Q: The target is an E2/UBC family protein from Enterobacteriaceae: MRTPGIEKLRLTPKDVNNGEASGVTRREFNLLPADEQYLDGMGYSWETCLNGNARWLIIHDYELPEGYNHHNIKLALLITSGYPVNMLDMFYVYPPLSRVNGVNIPATEATAVIDSVAYQRWSRHRSWDPETDSVISQLAMADGCLQKEAGQ

The starting design is a 66-residue minibinder: MPKTILYVRRKKKGIKVFEDLKDLGSKGLTLYYFPDDGNKLRIEIASDNPKIRRRYAKILKLAFGV

Here is the predicted structure of the unmutated complex.
């Protein structure tokens, strides 16, 4: 039985058994069914969590190309309250990325706090069409940005 | 330059993902699509790096619902 407002069923040990700390992979809000199918199909370890009024998708162990100071990161998207009618904008990474060759990555000075750590914000923008854009296209845009900057 | 070829059914959401990836202009990656028989597209993913070809093939397959 799953009803609105019964959060204990998703966070209690009788529903989840994890040998690590809390033992729960967070699903604190739903994405679109196609978004979740895409994330699962890609094989990502992902969660959705609330941070105050902010809704976050977090992808763990996101693999990076060569050229950065880290090989794997957490990649996060801020899921706006009116999504998918309202656009998703920018993307966020932790730990902060720099290039091993010392070349600056533009528009990455800002941060956002998620789970008590400061994620590096990548300010990248493009047009949004509610009929075609989603978490899927936003992740493709983020991936392309990460690949592009690695090759600079 | 080696290519990976995908044949997918035309879908607006898949095309948007394709255009986002193409518009980013990653060096060493070339993306094209062409009409194919019926409501299909032939997508070409060209790169010297086989890991890149496999990654974008997976992304595009899933975006087109394959």
């Amino acid at each position: 039985m799953r009803t609105p407002g019964i959060e204990k069923l998703r966070l209690t040990p009788k529903d989840v058994n994890n040998g690590e700390a809390s033992g729960v992979t967070r699903r604190e809000f739903n994405l679109l069914p196609a978004d979740e199918q895409y994330l699962d199909g890609m094989g990502y370890s992902w969660e959705t969590c609330l941070n105050g009024n902010a809704r976050w998708l977090i992808i763990h162990d996101y693999e990076l190309p060569e050229g950065y100071n880290h090989h794997n990161i957490k990649l996060a998207l801020l899921i706006t309250s009116g999504y998918p009618v309202n656009m998703l904008d920018m993307f966020y990474v932790y730990p902060p990325l720099s290039r091993v060759n010392g070349v600056n990555i533009p528009a990455t000075e800002a941060t956002a706090v998620i789970d008590s750590v400061a994620y590096q914000r990548w300010s990248r923008h493009r047009s949004w069409d509610p009929e075609t854009d989603s978490v899927i296209s936003q992740l493709a845009m983020a991936d392309g940005c990460l690949q592009k900057e690695a090759g600079q | 330059m080696p290519k990976t070829i995908l044949y997918v059914r035309r879908k607006k959401k898949g095309i948007k993902v394709f255009e986002d990836l193409k518009d980013l202009g990653s060096k060493g990656l070339t993306l094209y699509y062409f009409p194919d028989d019926g409501n299909k597209l032939r997508i070409e993913i060209a790169s010297d790096n086989p890991k890149i070809r496999r990654r974008y093939a997976k992304i595009l397959k899933l975006a087109f619902g394959v």

Where do they meet?

A: The site is mostly helical, taking in target residues A34 to M42 and I136 to K148, with nearby loops contributing R126, T132 and D133. The binder's first helix lies along target T132 to A140, the following loop passes target G144, and the second helix reaches target D143, Y38 and M42. Nothing here has been measured: the structures and all effects on binding are a model's predictions.

Q: What happens when the binder takes V17→F and L24→I together?

A: V17, in the first helix, rests against target I136 and S137, while loop residue L24 covers target M141 and G144. This design is predicted to bind far worse, and the model cannot place it reliably. The phenyl ring may be too bulky, or the branched isoleucine may strain the loop, but the edits cannot be judged separately. The starting design remains the template, meaning the best so far and the basis for further edits.

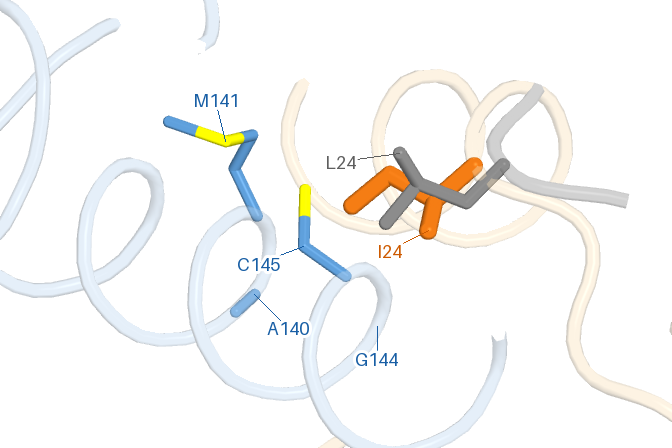
Binder edit L24→I, with the old side chain in gray, the new one in orange, and target A140, M141, G144 and C145 in blue. The close-ups each come from a single predicted structure, whose polar contacts are dashed; a bond that most other predictions lack is treated as absent in the text.

Q: What about L24→S alone?

A: This trades the leucine on target M141 and G144 for a small polar residue. It is predicted to bind far better and becomes the template. S24 keeps the contact with G144, and binder D20 now settles against target A140 and M141. A smaller side chain probably lets the first helix sit more snugly.

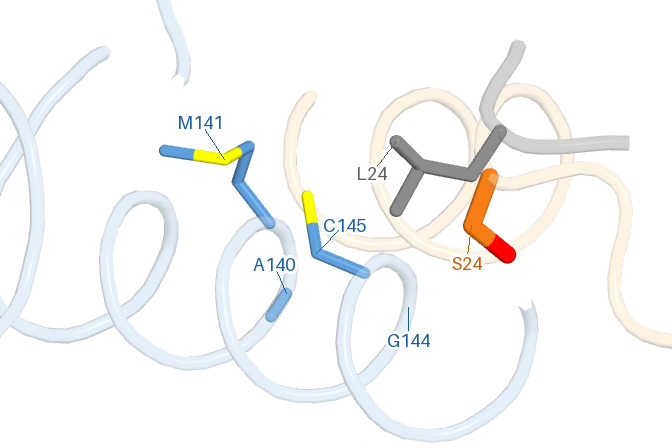
Binder edit L24→S beside target A140, M141, G144 and C145.

Q: How does K16→R fare?

A: K16, in the first helix, touches target T132 and forms a salt bridge with target D133, close to the like charge of target R126. The edit is predicted to destabilize the complex greatly and is dropped. The binder sits differently, and R16 finds no lasting partner. Since the charge is unchanged, arginine's broader tip may be what fits poorly.

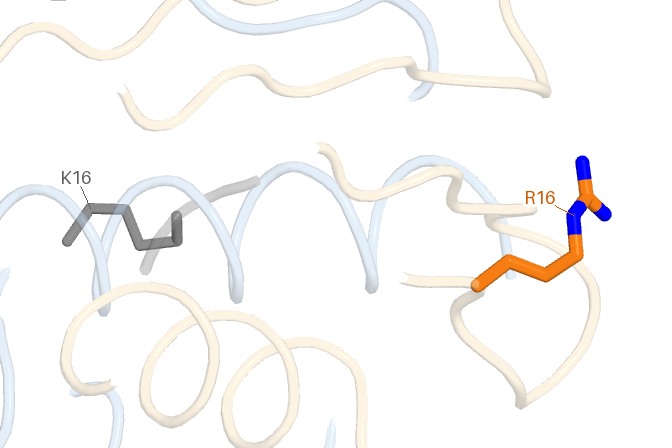
A close view of binder edit K16→R.

Q: And S26→V, in the binder's loop?

A: S26 only grazes target G144 and Q147. With valine the design is predicted to bind better, so the edit joins the template. V26 makes fuller contact with both residues. Binder R55 and Y56 also press against target D143, and R55 gains a hydrogen bond to the backbone of target E63, though binder D20 loses target A140. A compact nonpolar group likely suits the surface that glycine leaves open on the target helix.

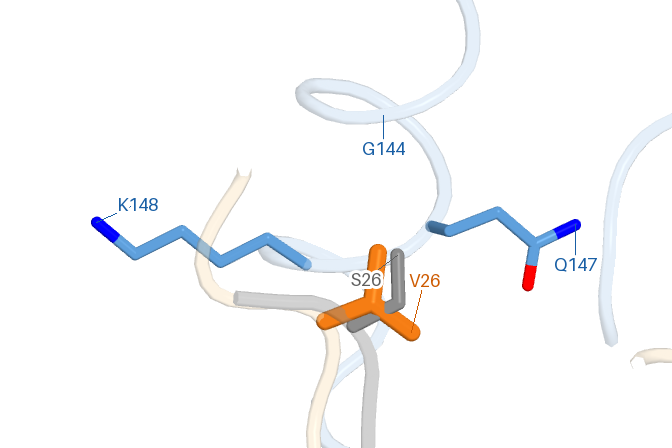
Binder edit S26→V with target G144, Q147 and K148.

Q: What comes of combining D20→T and R55→L?

A: D20, in the first helix, forms a salt bridge with target R126 but lies near the negative target D133. R55, in the second, pairs with target D143 and hydrogen-bonds to target Y62 and the backbone of target E63. Together the edits are predicted to stabilize the complex, and both enter the template. T20 lies against target A140 and M141, L55 just brushes target M42, D143 and Q147, and binder K16 is no longer close to target R126. Relief from like-charge repulsion may outweigh the lost salt bridges, although neither edit can take the credit alone.

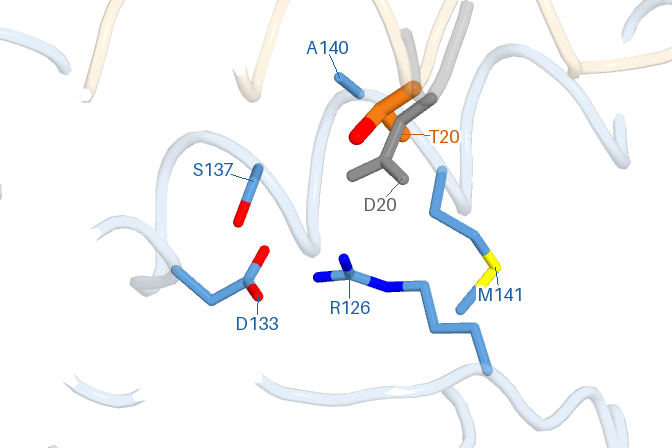
Binder edit D20→T among target R126, D133, S137, A140 and M141.

Q: What does K16→E do?

A: In this template K16 still touches target T132 and pairs with target D133. The glutamate design is predicted to bind much worse and is set aside. No dependable arrangement of the complex emerges. Reversing the charge presumably turns attraction into repulsion at a target loop that also carries the acidic D129 and E131.

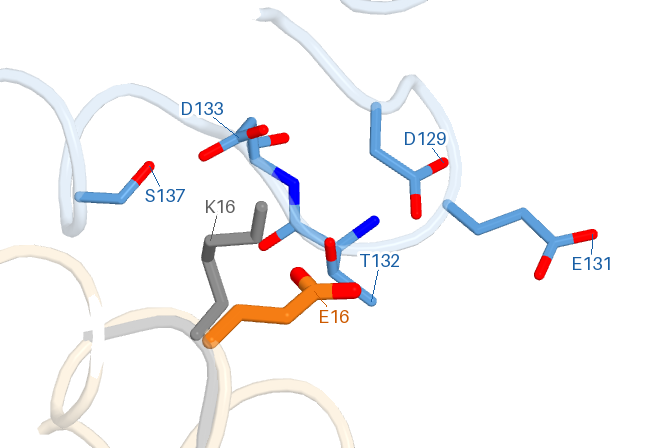
Binder edit K16→E with target D129, E131, T132, D133 and S137.

Q: And Y56→Q, in the second helix?

A: Y56 makes a hydrogen bond to target D143. Replacing it is predicted to destabilize the complex severely, so tyrosine stays. The binder docks another way, with Q56 making no consistent contact. Glutamine can form hydrogen bonds too, but it probably lacks the reach and rigidity that the ring supplies.

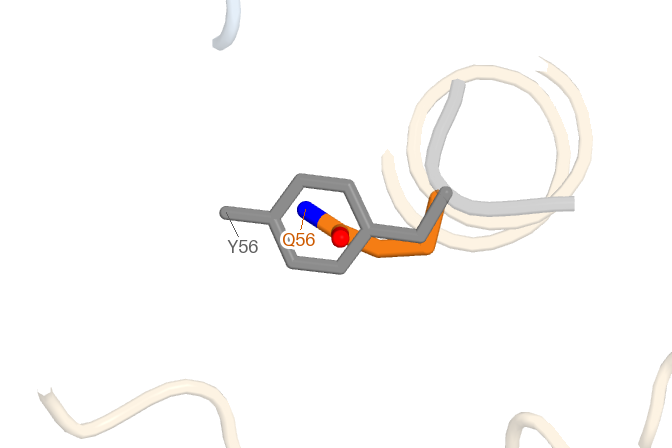
A close view of binder edit Y56→Q.

Q: How does V26→L compare with the template?

A: V26 sits against target G144 and Q147. The leucine design is predicted to bind far worse and is not kept. The binder adopts a different placement, in which L26 has no stable hold on the target. The longer side chain may simply exceed the room available.

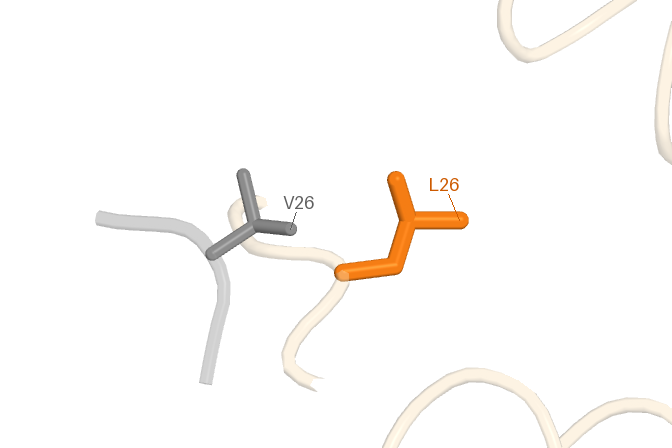
Binder edit V26→L in close-up.

Q: What about G25→Y together with V66→Q?

A: Loop residue G25 skims target K148, and V66, at the binder's end, leans on target A34 and Q37. Predicted binding is about the same, and the template stands. Y25 still only skims K148, while Q66 loses the valine's contacts. Both positions seem peripheral, though opposing effects could be cancelling.

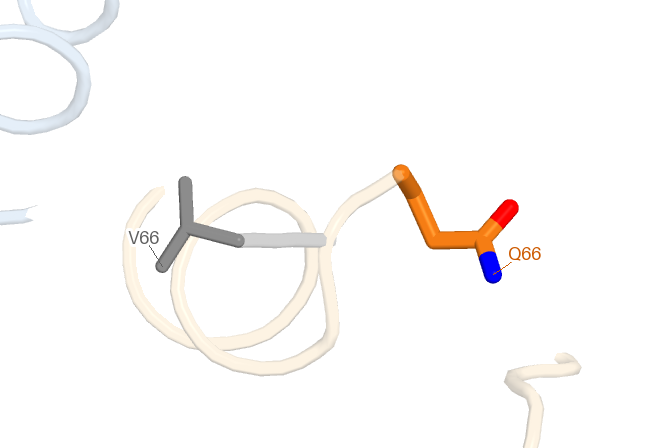
Binder edit V66→Q in close-up.

Q: And V26→A?

A: This trims the valine lying on target G144 and Q147. The design is predicted to bind about as well, so the template keeps valine. A26 contacts only Q147, and binder V66 loses target A34. Taken with serine and leucine, this suggests that the position prefers a small nonpolar side chain without needing valine specifically.

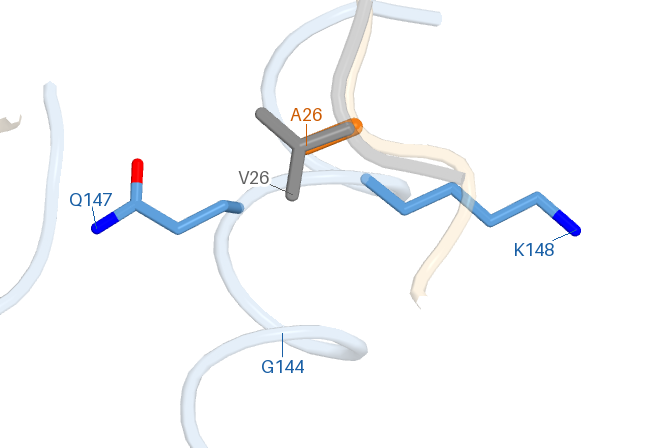
Binder edit V26→A near target G144, Q147 and K148.

Q: What is the effect of L62→N?

A: Binder L62, in the second helix, lies across target Y38, G41 and M42. The predicted stability of the complex hardly moves, and the edit is not adopted. N62 meets the same residues. The backbone of binder G65 gains a hydrogen bond to target Q37 and binder V66 reaches target Y38, while binder I52 leaves target Q147. Asparagine's similar size may be enough here, with gains and losses balancing.

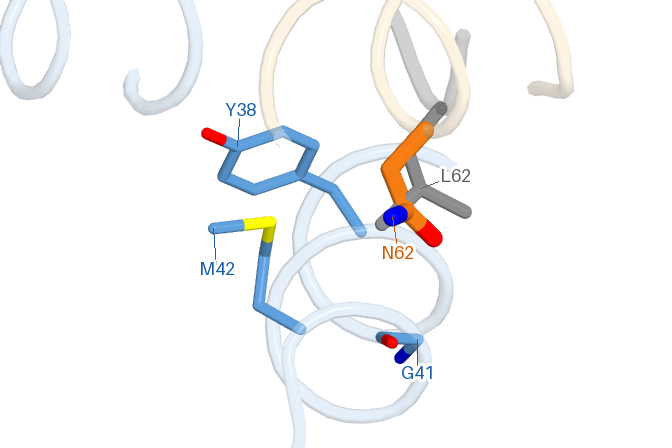
Binder edit L62→N with target Y38, G41 and M42.

Q: How about V66→L?

A: The terminal valine touches target A34 and Q37. Leucine leaves predicted binding essentially level, and the template is unchanged. L66 meets target Q37 and Y38, so the chain end appears to exchange one modest contact for another.

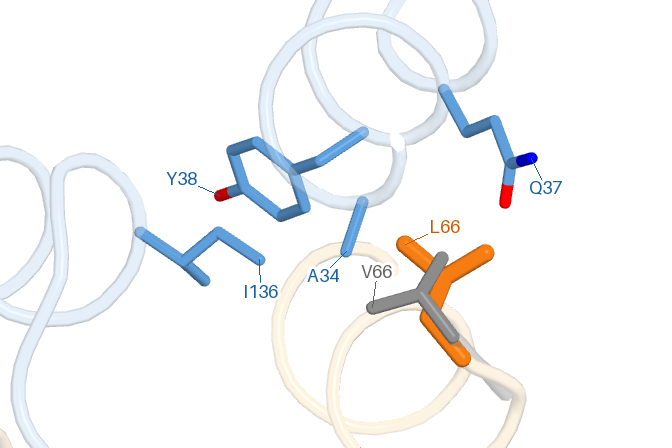
Binder edit V66→L alongside target A34, Q37, Y38 and I136.

Q: What happens with N49→K?

A: N49, in a binder loop, makes only glancing contact with target Q152. The design is predicted to bind much as before and is not carried forward. K49 has no regular partner, although binder V26 picks up target K148. The lysine probably points into solvent, where its charge matters little.

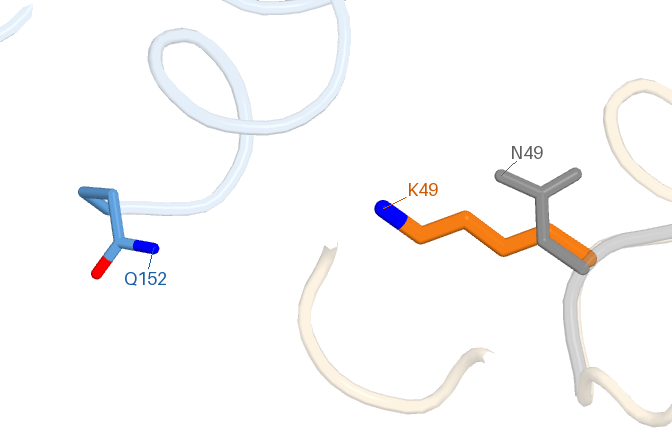
Binder edit N49→K near target Q152.

Q: And K58→R?

A: K58, in the second helix, rests on target M42 and hydrogen-bonds to its backbone. The edit is predicted to leave the complex about as stable, so lysine remains. R58 reproduces both interactions, suggesting that either long hydrogen-bond donor can serve.

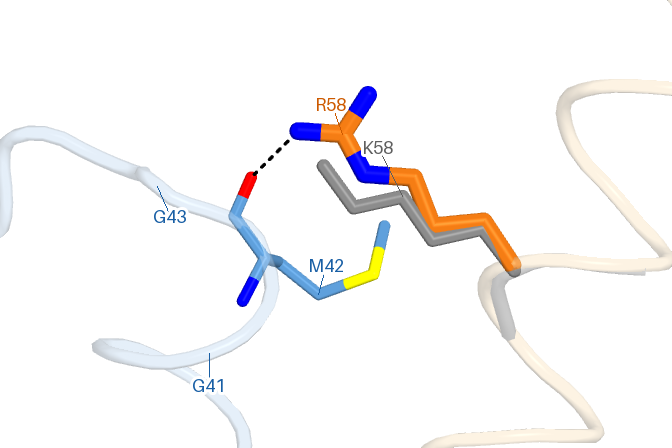
Binder edit K58→R beside target G41, M42 and G43.

Q: What does I59→D do?

A: I59, also in the second helix, lies against target M42. The aspartate design is predicted to bind far worse and is discarded. D59 touches target Y38 and M42 and even hydrogen-bonds to Y38, but binder V26, I52 and V66 lose target G144, Q147 and A34, respectively. Stripping water from a charge on this largely nonpolar patch likely costs more than the hydrogen bond returns.

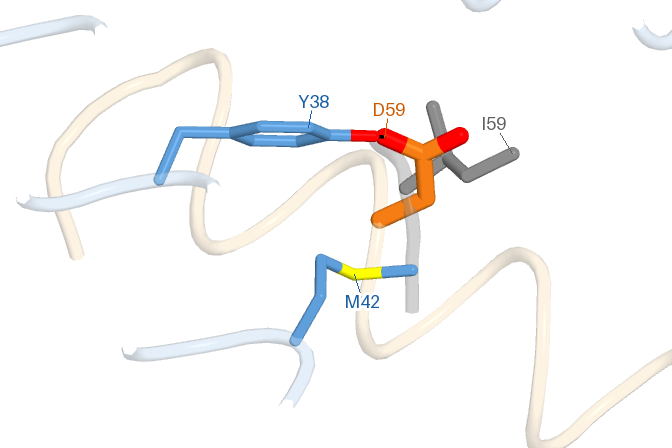
Binder edit I59→D with target Y38 and M42.

Q: How does L55→A fare?

A: L55, in the second helix, has only faint contact with target M42, D143 and Q147. Alanine is predicted to destabilize the complex greatly, and the template keeps leucine. The binder shifts, bringing A55 against target T132. Binder K16 loses its salt bridge with target D133, and binder V26 comes off target G144 and Q147. Leucine's light contacts do not explain so large an effect, though its bulk may help hold the binder in register.

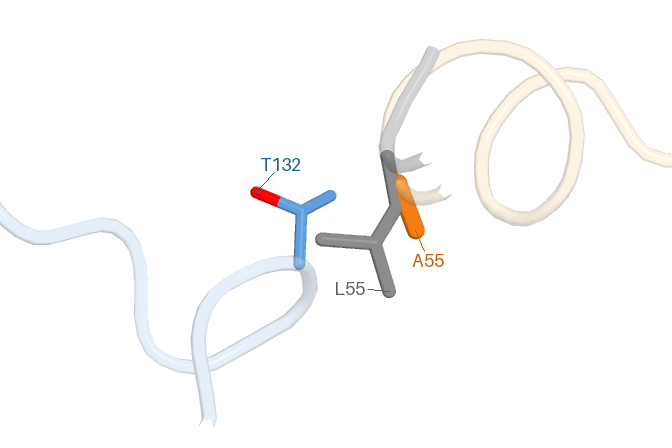
Binder edit L55→A with target T132.

Q: Which design comes out best overall?

A: The one carrying D20→T, L24→S, S26→V and R55→L, which is predicted to bind far better than the start. Its sequence is: MPKTILYVRRKKKGIKVFETLKDSGVKGLTLYYFPDDGNKLRIEIASDNPKIRRLYAKILKLAFGV

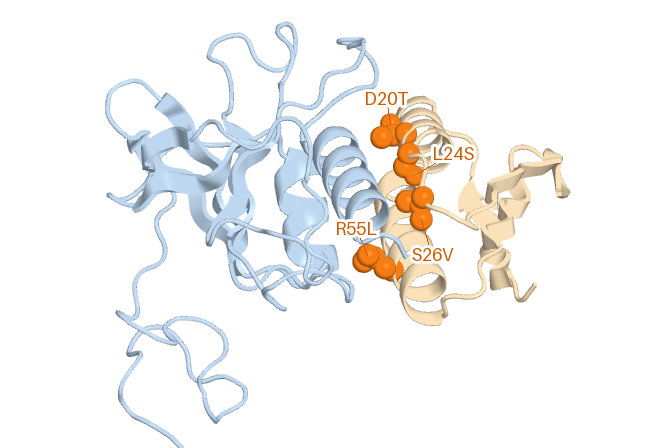
The whole final complex, with the target in pale blue, the binder in pale orange, and side chains that differ from the start as orange spheres.

Q: What does this target want from a binder?

A: The predictions favor two helices and a close-fitting loop. In the first helix they favor lysine at 16, paired with target D133, over either arginine or glutamate. Binder V17, T20 and L21 cover the target helix from I136 to M141, although the evidence for 17 and 20 comes from paired edits and 21 is never varied. In the loop facing target G144 they favor small side chains: serine at 24, and valine or alanine at 26, with leucine best avoided at both.

In the second helix, the predictions favor leucine's bulk at 55, tyrosine at 56 to reach target D143, and nonpolar isoleucine at 59 against target M42. Binder positions 25, 49, 58, 62 and 66 tolerate the replacements tried. What the predictions disfavor is crowding the loop, shortening 55 or 56, and placing a negative charge at 16 or 59.